# Fitting a nanobody to a helix and strand surface on a plasmid stabilization protein

An oily patch bordered by charges asks several things of a binder at once. It has to cover the hydrocarbon, accommodate the charged side chains and find partners for any polar groups it buries. This site on a bacterial plasmid stabilization protein poses that problem, with phenylalanines and isoleucines lying between charged helices and an exposed strand edge.

Our binder is a nanobody, numbered sequentially along its chain, as is the target. Both the structures and the binding outcomes here are computed predictions, with nothing measured.

Target: MYKIIFTNASFKDIEKLDKKIRGKIITELTSLSRSPLDFKRDIKKLKGVDKNIYRLRVGEFRIIYFLSDIKLIVLRIIDRKDLVKIINAMKLN

Starting nanobody: EVQLVESGGGVVQPGGSLRLSCVASRISSGISLMAWYRQTPGNQRDWLATIIGNSNTSYADSVKGRFTVSRDNAKNTVYLQMNSLRPEDTALYYCRDIQGDYWGQGTLVTVSS

Predicted complex (target, then binder):
Amino acid sequence: MYKIIFTNASFKDIEKLDKKIRGKIITELTSLSRSPLDFKRDIKKLKGVDKNIYRLRVGEFRIIYFLSDIKLIVLRIIDRKDLVKIINAMKLN
Amino acid sequence: EVQLVESGGGVVQPGGSLRLSCVASRISSGISLMAWYRQTPGNQRDWLATIIGNSNTSYADSVKGRFTVSRDNAKNTVYLQMNSLRPEDTALYYCRDIQGDYWGQGTLVTVSS
């Protein structure tokens, strides 16, 4: 089971969510820590980045996370419309 | 509906320690995201630490290594252990149920010689 870690950025992302969506995201994060690579879920590895970065779809939102050792580091929780911008920023680095 | 009550604040010398408590009227096991914040006069509340489930903890850089968040589900309580306290840690400290968006009333911590 992975340890869930928020960054300042991802914690601010979760604070901005509507109450109903926030609850759903929290539930999905808890479930994700048990099976962060279960591709039966709406999980994809982000290609073109030099790290183990994945995204999980939760409705219109995407949880962007990084796996390192036993850590699941939540990088961002963003609307799907912002996903391409975030991925492109990661690919340039 | 959740009611949150913080306690454990007080006056302590620099380098000292305090343990804050946040008692909730109801905490859902394993899915609740609880957080600690602090506020100084004239400023917004600053996030300090979160706990999700029993042991998944995260910390702001300003307190990492000095503060530890934990919980006791049998007592419906979340704790903030604060070590190596500094004068700049003087603030009103709040707990928050992030999922339900409930706040406590705050407990005052003063770090002064």

Each round tests one nanobody mutation against the current lead, initially the starting sequence.

## Round 1: tyrosine in place of Gly100

Gly100, in the CDR3 loop, only grazes the target's Lys19. With tyrosine, the modelled interaction is essentially unchanged, so glycine stays. The ring also just brushes Lys19, apparently finding little to cover.

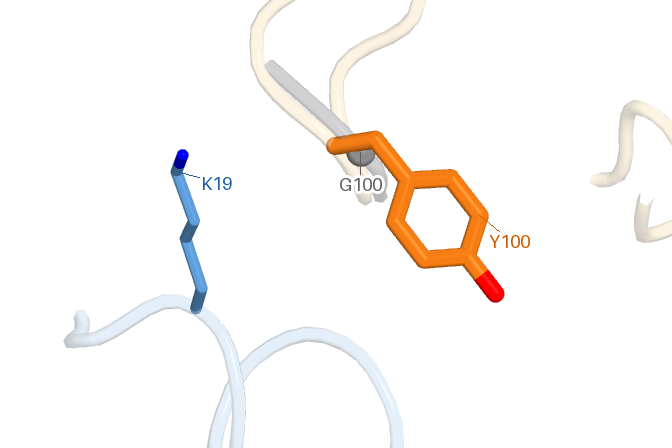
Tyrosine in place of Gly100 near Lys19, with the old side chain gray, the new one orange and target residues blue. Here and below, any dashes link polar atoms that lie close in one sampled model; the discussion ignores those that don't recur across predictions.

## Round 2: isoleucine in place of Asp101

Next door, Asp101 lies at the fringe of the target's Arg22. Isoleucine makes the modelled interaction far weaker, and no reliable pose emerges. The aspartate's negative charge may matter more than its light contact suggests.

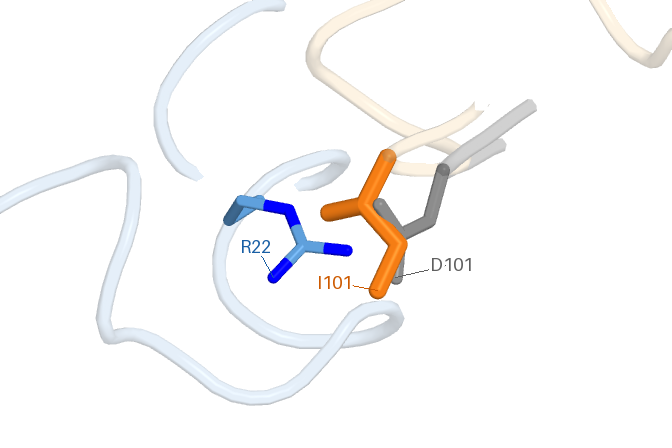
Isoleucine in place of Asp101, beside target Arg22.

## Round 3: proline in place of Asp101

Proline takes a turn at the same aspartate near the target's Arg22. Again the modelled interaction weakens sharply, leaving the placement uncertain. Proline restricts the backbone, but both replacements remove the charge, which is the simpler shared explanation.

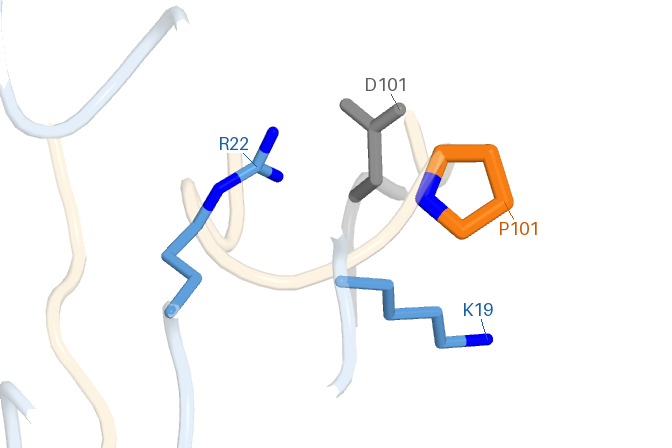
Proline in place of Asp101, laid onto the earlier pose near target Lys19 and Arg22.

## Round 4: phenylalanine in place of Thr50

Thr50 in CDR2 rests against the target's Phe11. The modelled interaction gets weaker with phenylalanine. The ring reaches both Phe6 and Phe11, but the nanobody's Tyr37, Trp47 and Ser58 lose their packing on Phe11, Asn8 and Phe6, respectively. The added bulk probably crowds its neighbors.

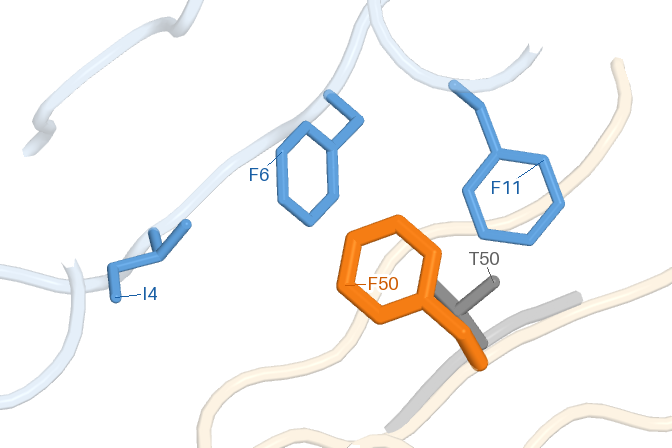
Phenylalanine in place of Thr50, with target Ile4, Phe6 and Phe11.

## Round 5: leucine in place of Arg96

Arg96 in CDR3 forms a salt bridge with the target's Glu15, while sitting close to the like charge of Arg22. Leucine leaves a much weaker modelled interaction and no trustworthy pose. Losing the bridge seems to outweigh any relief from repulsion.

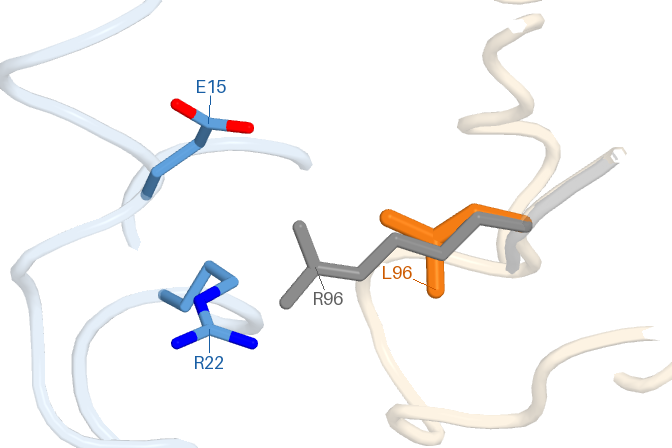
Leucine in place of Arg96, with target Glu15 and Arg22.

## Round 6: proline in place of Ile98

Ile98 in CDR3 packs against the target's Phe11 and Arg22, and its backbone hydrogen-bonds to Arg22. The modelled interaction becomes far weaker, with no convincing placement. Proline may distort the loop that presents both side chain and backbone.

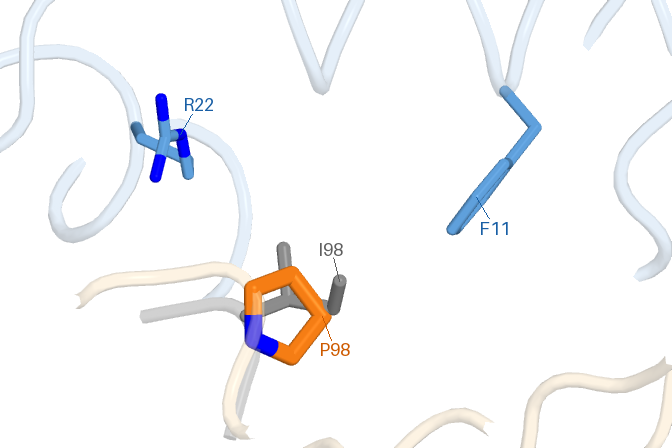
Proline in place of Ile98, with target Phe11 and Arg22.

## Round 7: phenylalanine in place of Leu33

Leu33 in CDR1 touches the target's Phe6 and Ile26. Here the modelled interaction gets stronger, and this design becomes the current lead.

Phe33 keeps those partners and adds Phe11 and Ile14, probably filling the hydrophobic patch more completely. Its neighbors adjust: the nanobody's Ile52 trades Ile4 for Phe6, and Gln99 stops packing against Gly23 and Ile26.

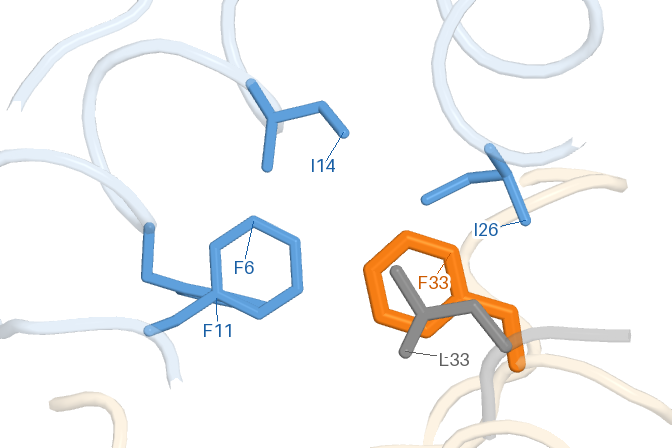
Phenylalanine in place of Leu33, among target Phe6, Phe11, Ile14 and Ile26.

## Round 8: tyrosine in place of Phe33

Tyrosine adds a hydroxyl to the ring nestled among the target's Phe6, Phe11, Ile14 and Ile26. The result is a far weaker modelled interaction without a dependable pose, so Phe33 stays. These oily surroundings likely offer the hydroxyl neither room nor a hydrogen-bond partner.

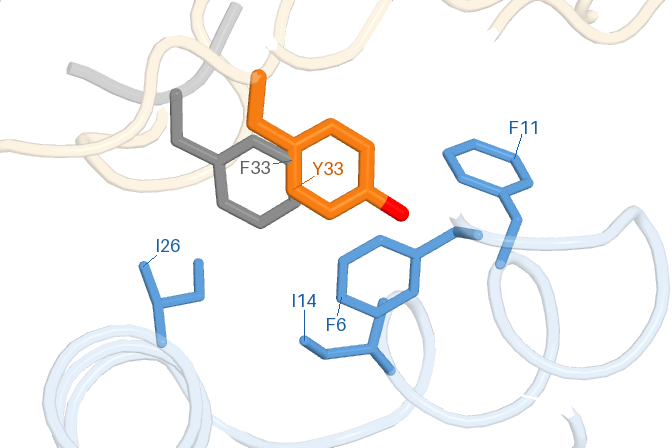
Tyrosine in place of Phe33, among target Phe6, Phe11, Ile14 and Ile26.

## Round 9: aspartate in place of Asn56

Asn56 in CDR2 leans on the target's Ile4 and hydrogen-bonds to its backbone. Aspartate weakens the modelled interaction. The hydrogen bond survives, while packing shifts to Lys3 without a salt bridge forming. These contacts do not clearly explain the decline.

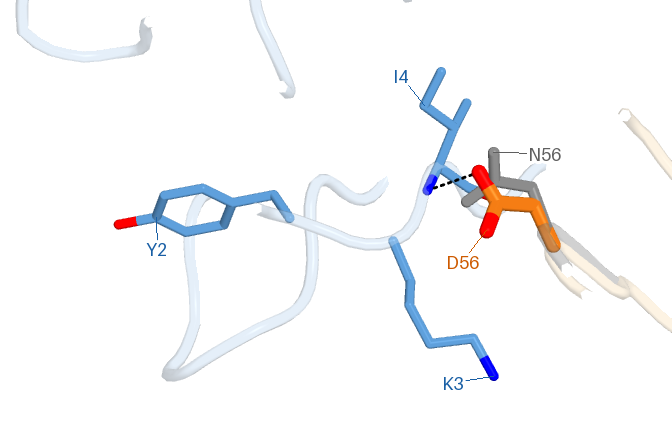
Aspartate in place of Asn56, beside target Tyr2, Lys3 and Ile4.

## Round 10: threonine in place of Ser58

Ser58 in CDR2 sits against the target's Ile5 and Phe6, hydrogen-bonding to the Phe6 backbone. With threonine the modelled interaction is much weaker and the pose unresolved. The hydroxyl is still available, so the extra methyl group may simply not fit against the strand.

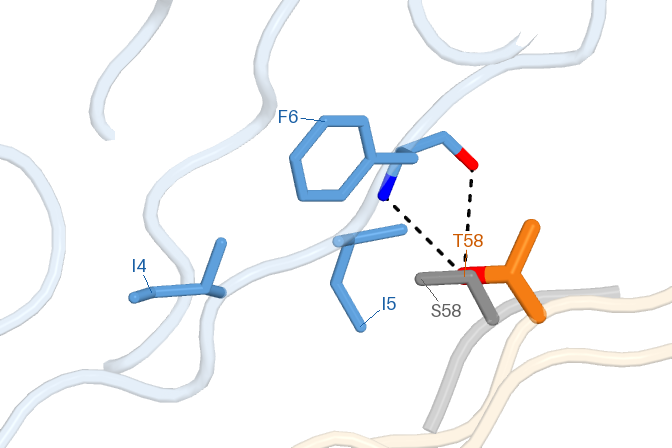
Threonine in place of Ser58, along target Ile4, Ile5 and Phe6.

## Round 11: tryptophan in place of Tyr59

Tyr59 in CDR2 scarcely reaches the target's Asn8. The modelled interaction gets weaker. Tryptophan is just as peripheral, and elsewhere the current lead's salt bridge from Asp101 to the target's Arg22 disappears. That loss may contribute, though its link to this mutation is unclear.

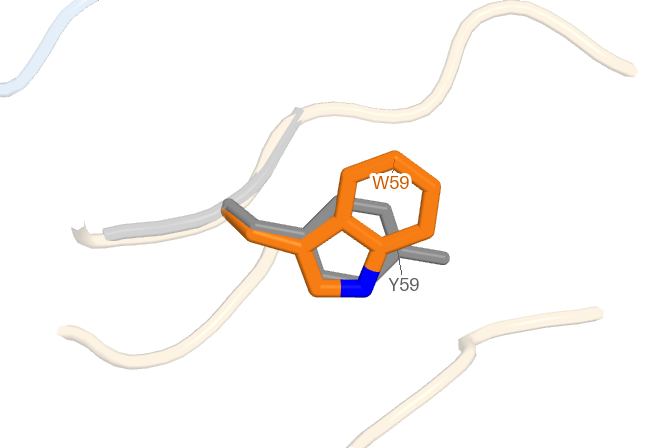
Tryptophan in place of Tyr59, with no target residue close enough to draw.

## Round 12: leucine in place of Gln99

In the current lead, Gln99 in CDR3 hydrogen-bonds to the target backbone at Lys19 and Gly23. Leucine strengthens the modelled interaction and joins Phe33 in a new current lead.

Leu99 packs against Arg22, whose long side chain offers hydrocarbon as well as charge. Meanwhile, Ile31 in CDR1 settles onto the target's Ile26 and Thr30. Together, these contacts appear to more than repay the lost hydrogen bonds.

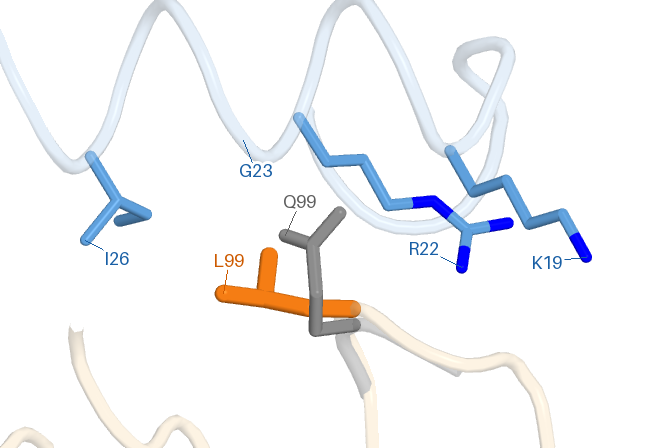
Leucine in place of Gln99, with target Lys19, Arg22, Gly23 and Ile26.

## Round 13: arginine in place of Gly100

Gly100 still only skims the target's Lys19. Arginine leaves the modelled interaction about level, and glycine is retained. Arg100 hardly meets Lys19 either, while the nanobody's Ile31 slips off Thr30. As with tyrosine, the side chain seems too peripheral to matter much.

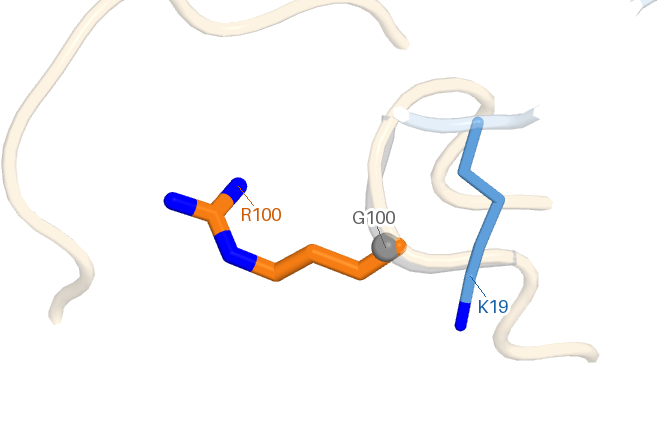
Arginine in place of Gly100, near target Lys19.

## Round 14: phenylalanine in place of Leu99

Leu99 lies along the target's Arg22. Enlarging it to phenylalanine makes the modelled interaction far weaker, so leucine stays. The ring sits on Gly23 and Ile26 instead, and the nanobody's Ile31 loses Ile26. It may be competing for surface that was already well covered.

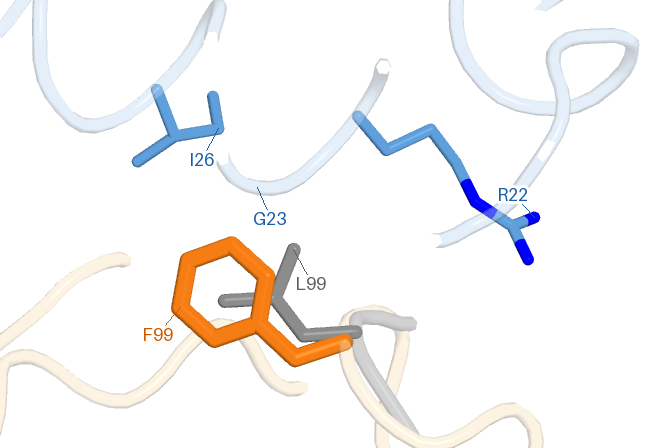
Phenylalanine in place of Leu99, with target Arg22, Gly23 and Ile26.

## Round 15: aspartate in place of Asn56

This mutation returns with Leu99 present, and with Asn56 still packing on the target's Ile4 and bonding to its backbone. This time the modelled interaction holds roughly steady, and asparagine stays.

Asp56 again keeps the hydrogen bond and shifts toward Lys3. Now, however, the nanobody's Ile31 gains the target's Thr27 and Ile52 regains Ile4, which may offset the cost seen earlier.

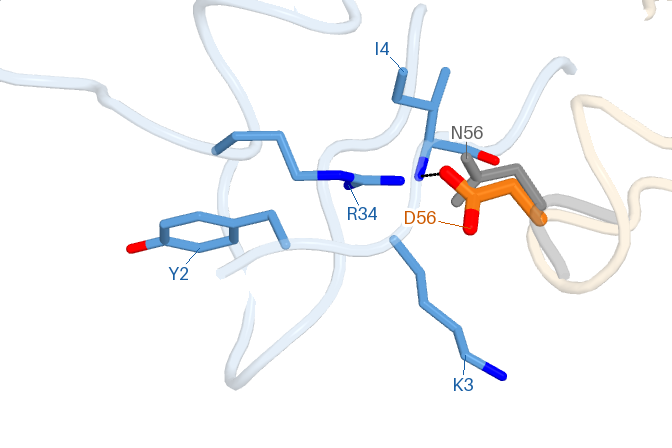
Aspartate in place of Asn56, with target Tyr2, Lys3, Ile4 and Arg34.

## Round 16: arginine in place of Ile98

Ile98 covers the target's Phe11 and bonds to Arg22 through its backbone. With arginine, the modelled interaction gets much weaker. The nanobody adopts a different pose, where Arg98 forms a salt bridge with the target's Asp50 and a hydrogen bond to the Met90 backbone. A positive charge between Phe11 and Arg22 probably makes the original arrangement unfavorable.

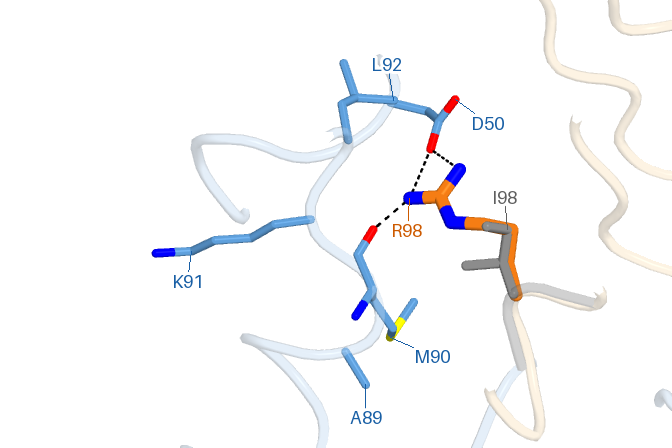
Arginine in place of Ile98, with the old binder laid onto the new pose near target Asp50 and Met90.

## The final design

The best design overall comes from round 12, carrying phenylalanine in place of Leu33 and leucine in place of Gln99. Its modelled interaction is far stronger than the starting nanobody's, and its interface is predicted with confidence.

Final nanobody: EVQLVESGGGVVQPGGSLRLSCVASRISSGISFMAWYRQTPGNQRDWLATIIGNSNTSYADSVKGRFTVSRDNAKNTVYLQMNSLRPEDTALYYCRDILGDYWGQGTLVTVSS

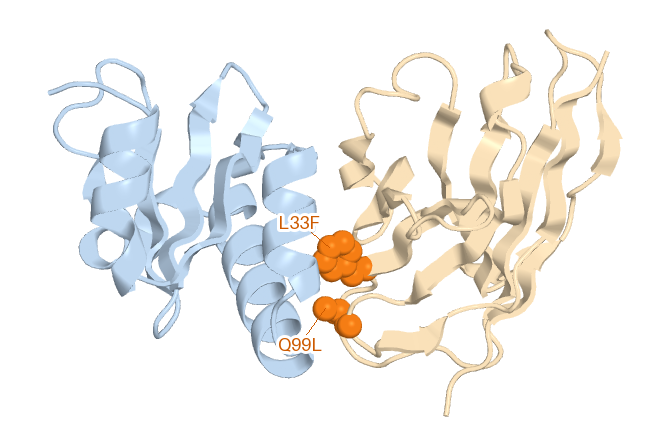
The final complex, with the target pale blue, the nanobody pale orange and the mutated side chains as orange spheres.

## What this target wants

At the center, the predictions favor hydrophobic side chains of the right size. The nanobody's Phe33 spans the target's Phe6, Phe11, Ile14 and Ile26, supported by Ile31, Trp47, Ile52, Ile98 and a compact Thr50. Leucine at nanobody position 99 suits the flank of the target's Arg22.

Around that core, they favor matched polar groups. The nanobody's Asn56 and small Ser58 bond to the strand backbone, Tyr37 and Arg96 engage the target's Glu15, and Asp101 pairs with Arg22.

The predictions argue against a tyrosine hydroxyl at nanobody position 33, phenylalanine at 50 or 99, branching at 58, tryptophan at 59, proline or arginine at 98, and removing the charge at 96 or 101. Aspartate at 56 is neutral at best, and position 100 accepts large side chains without predicted benefit.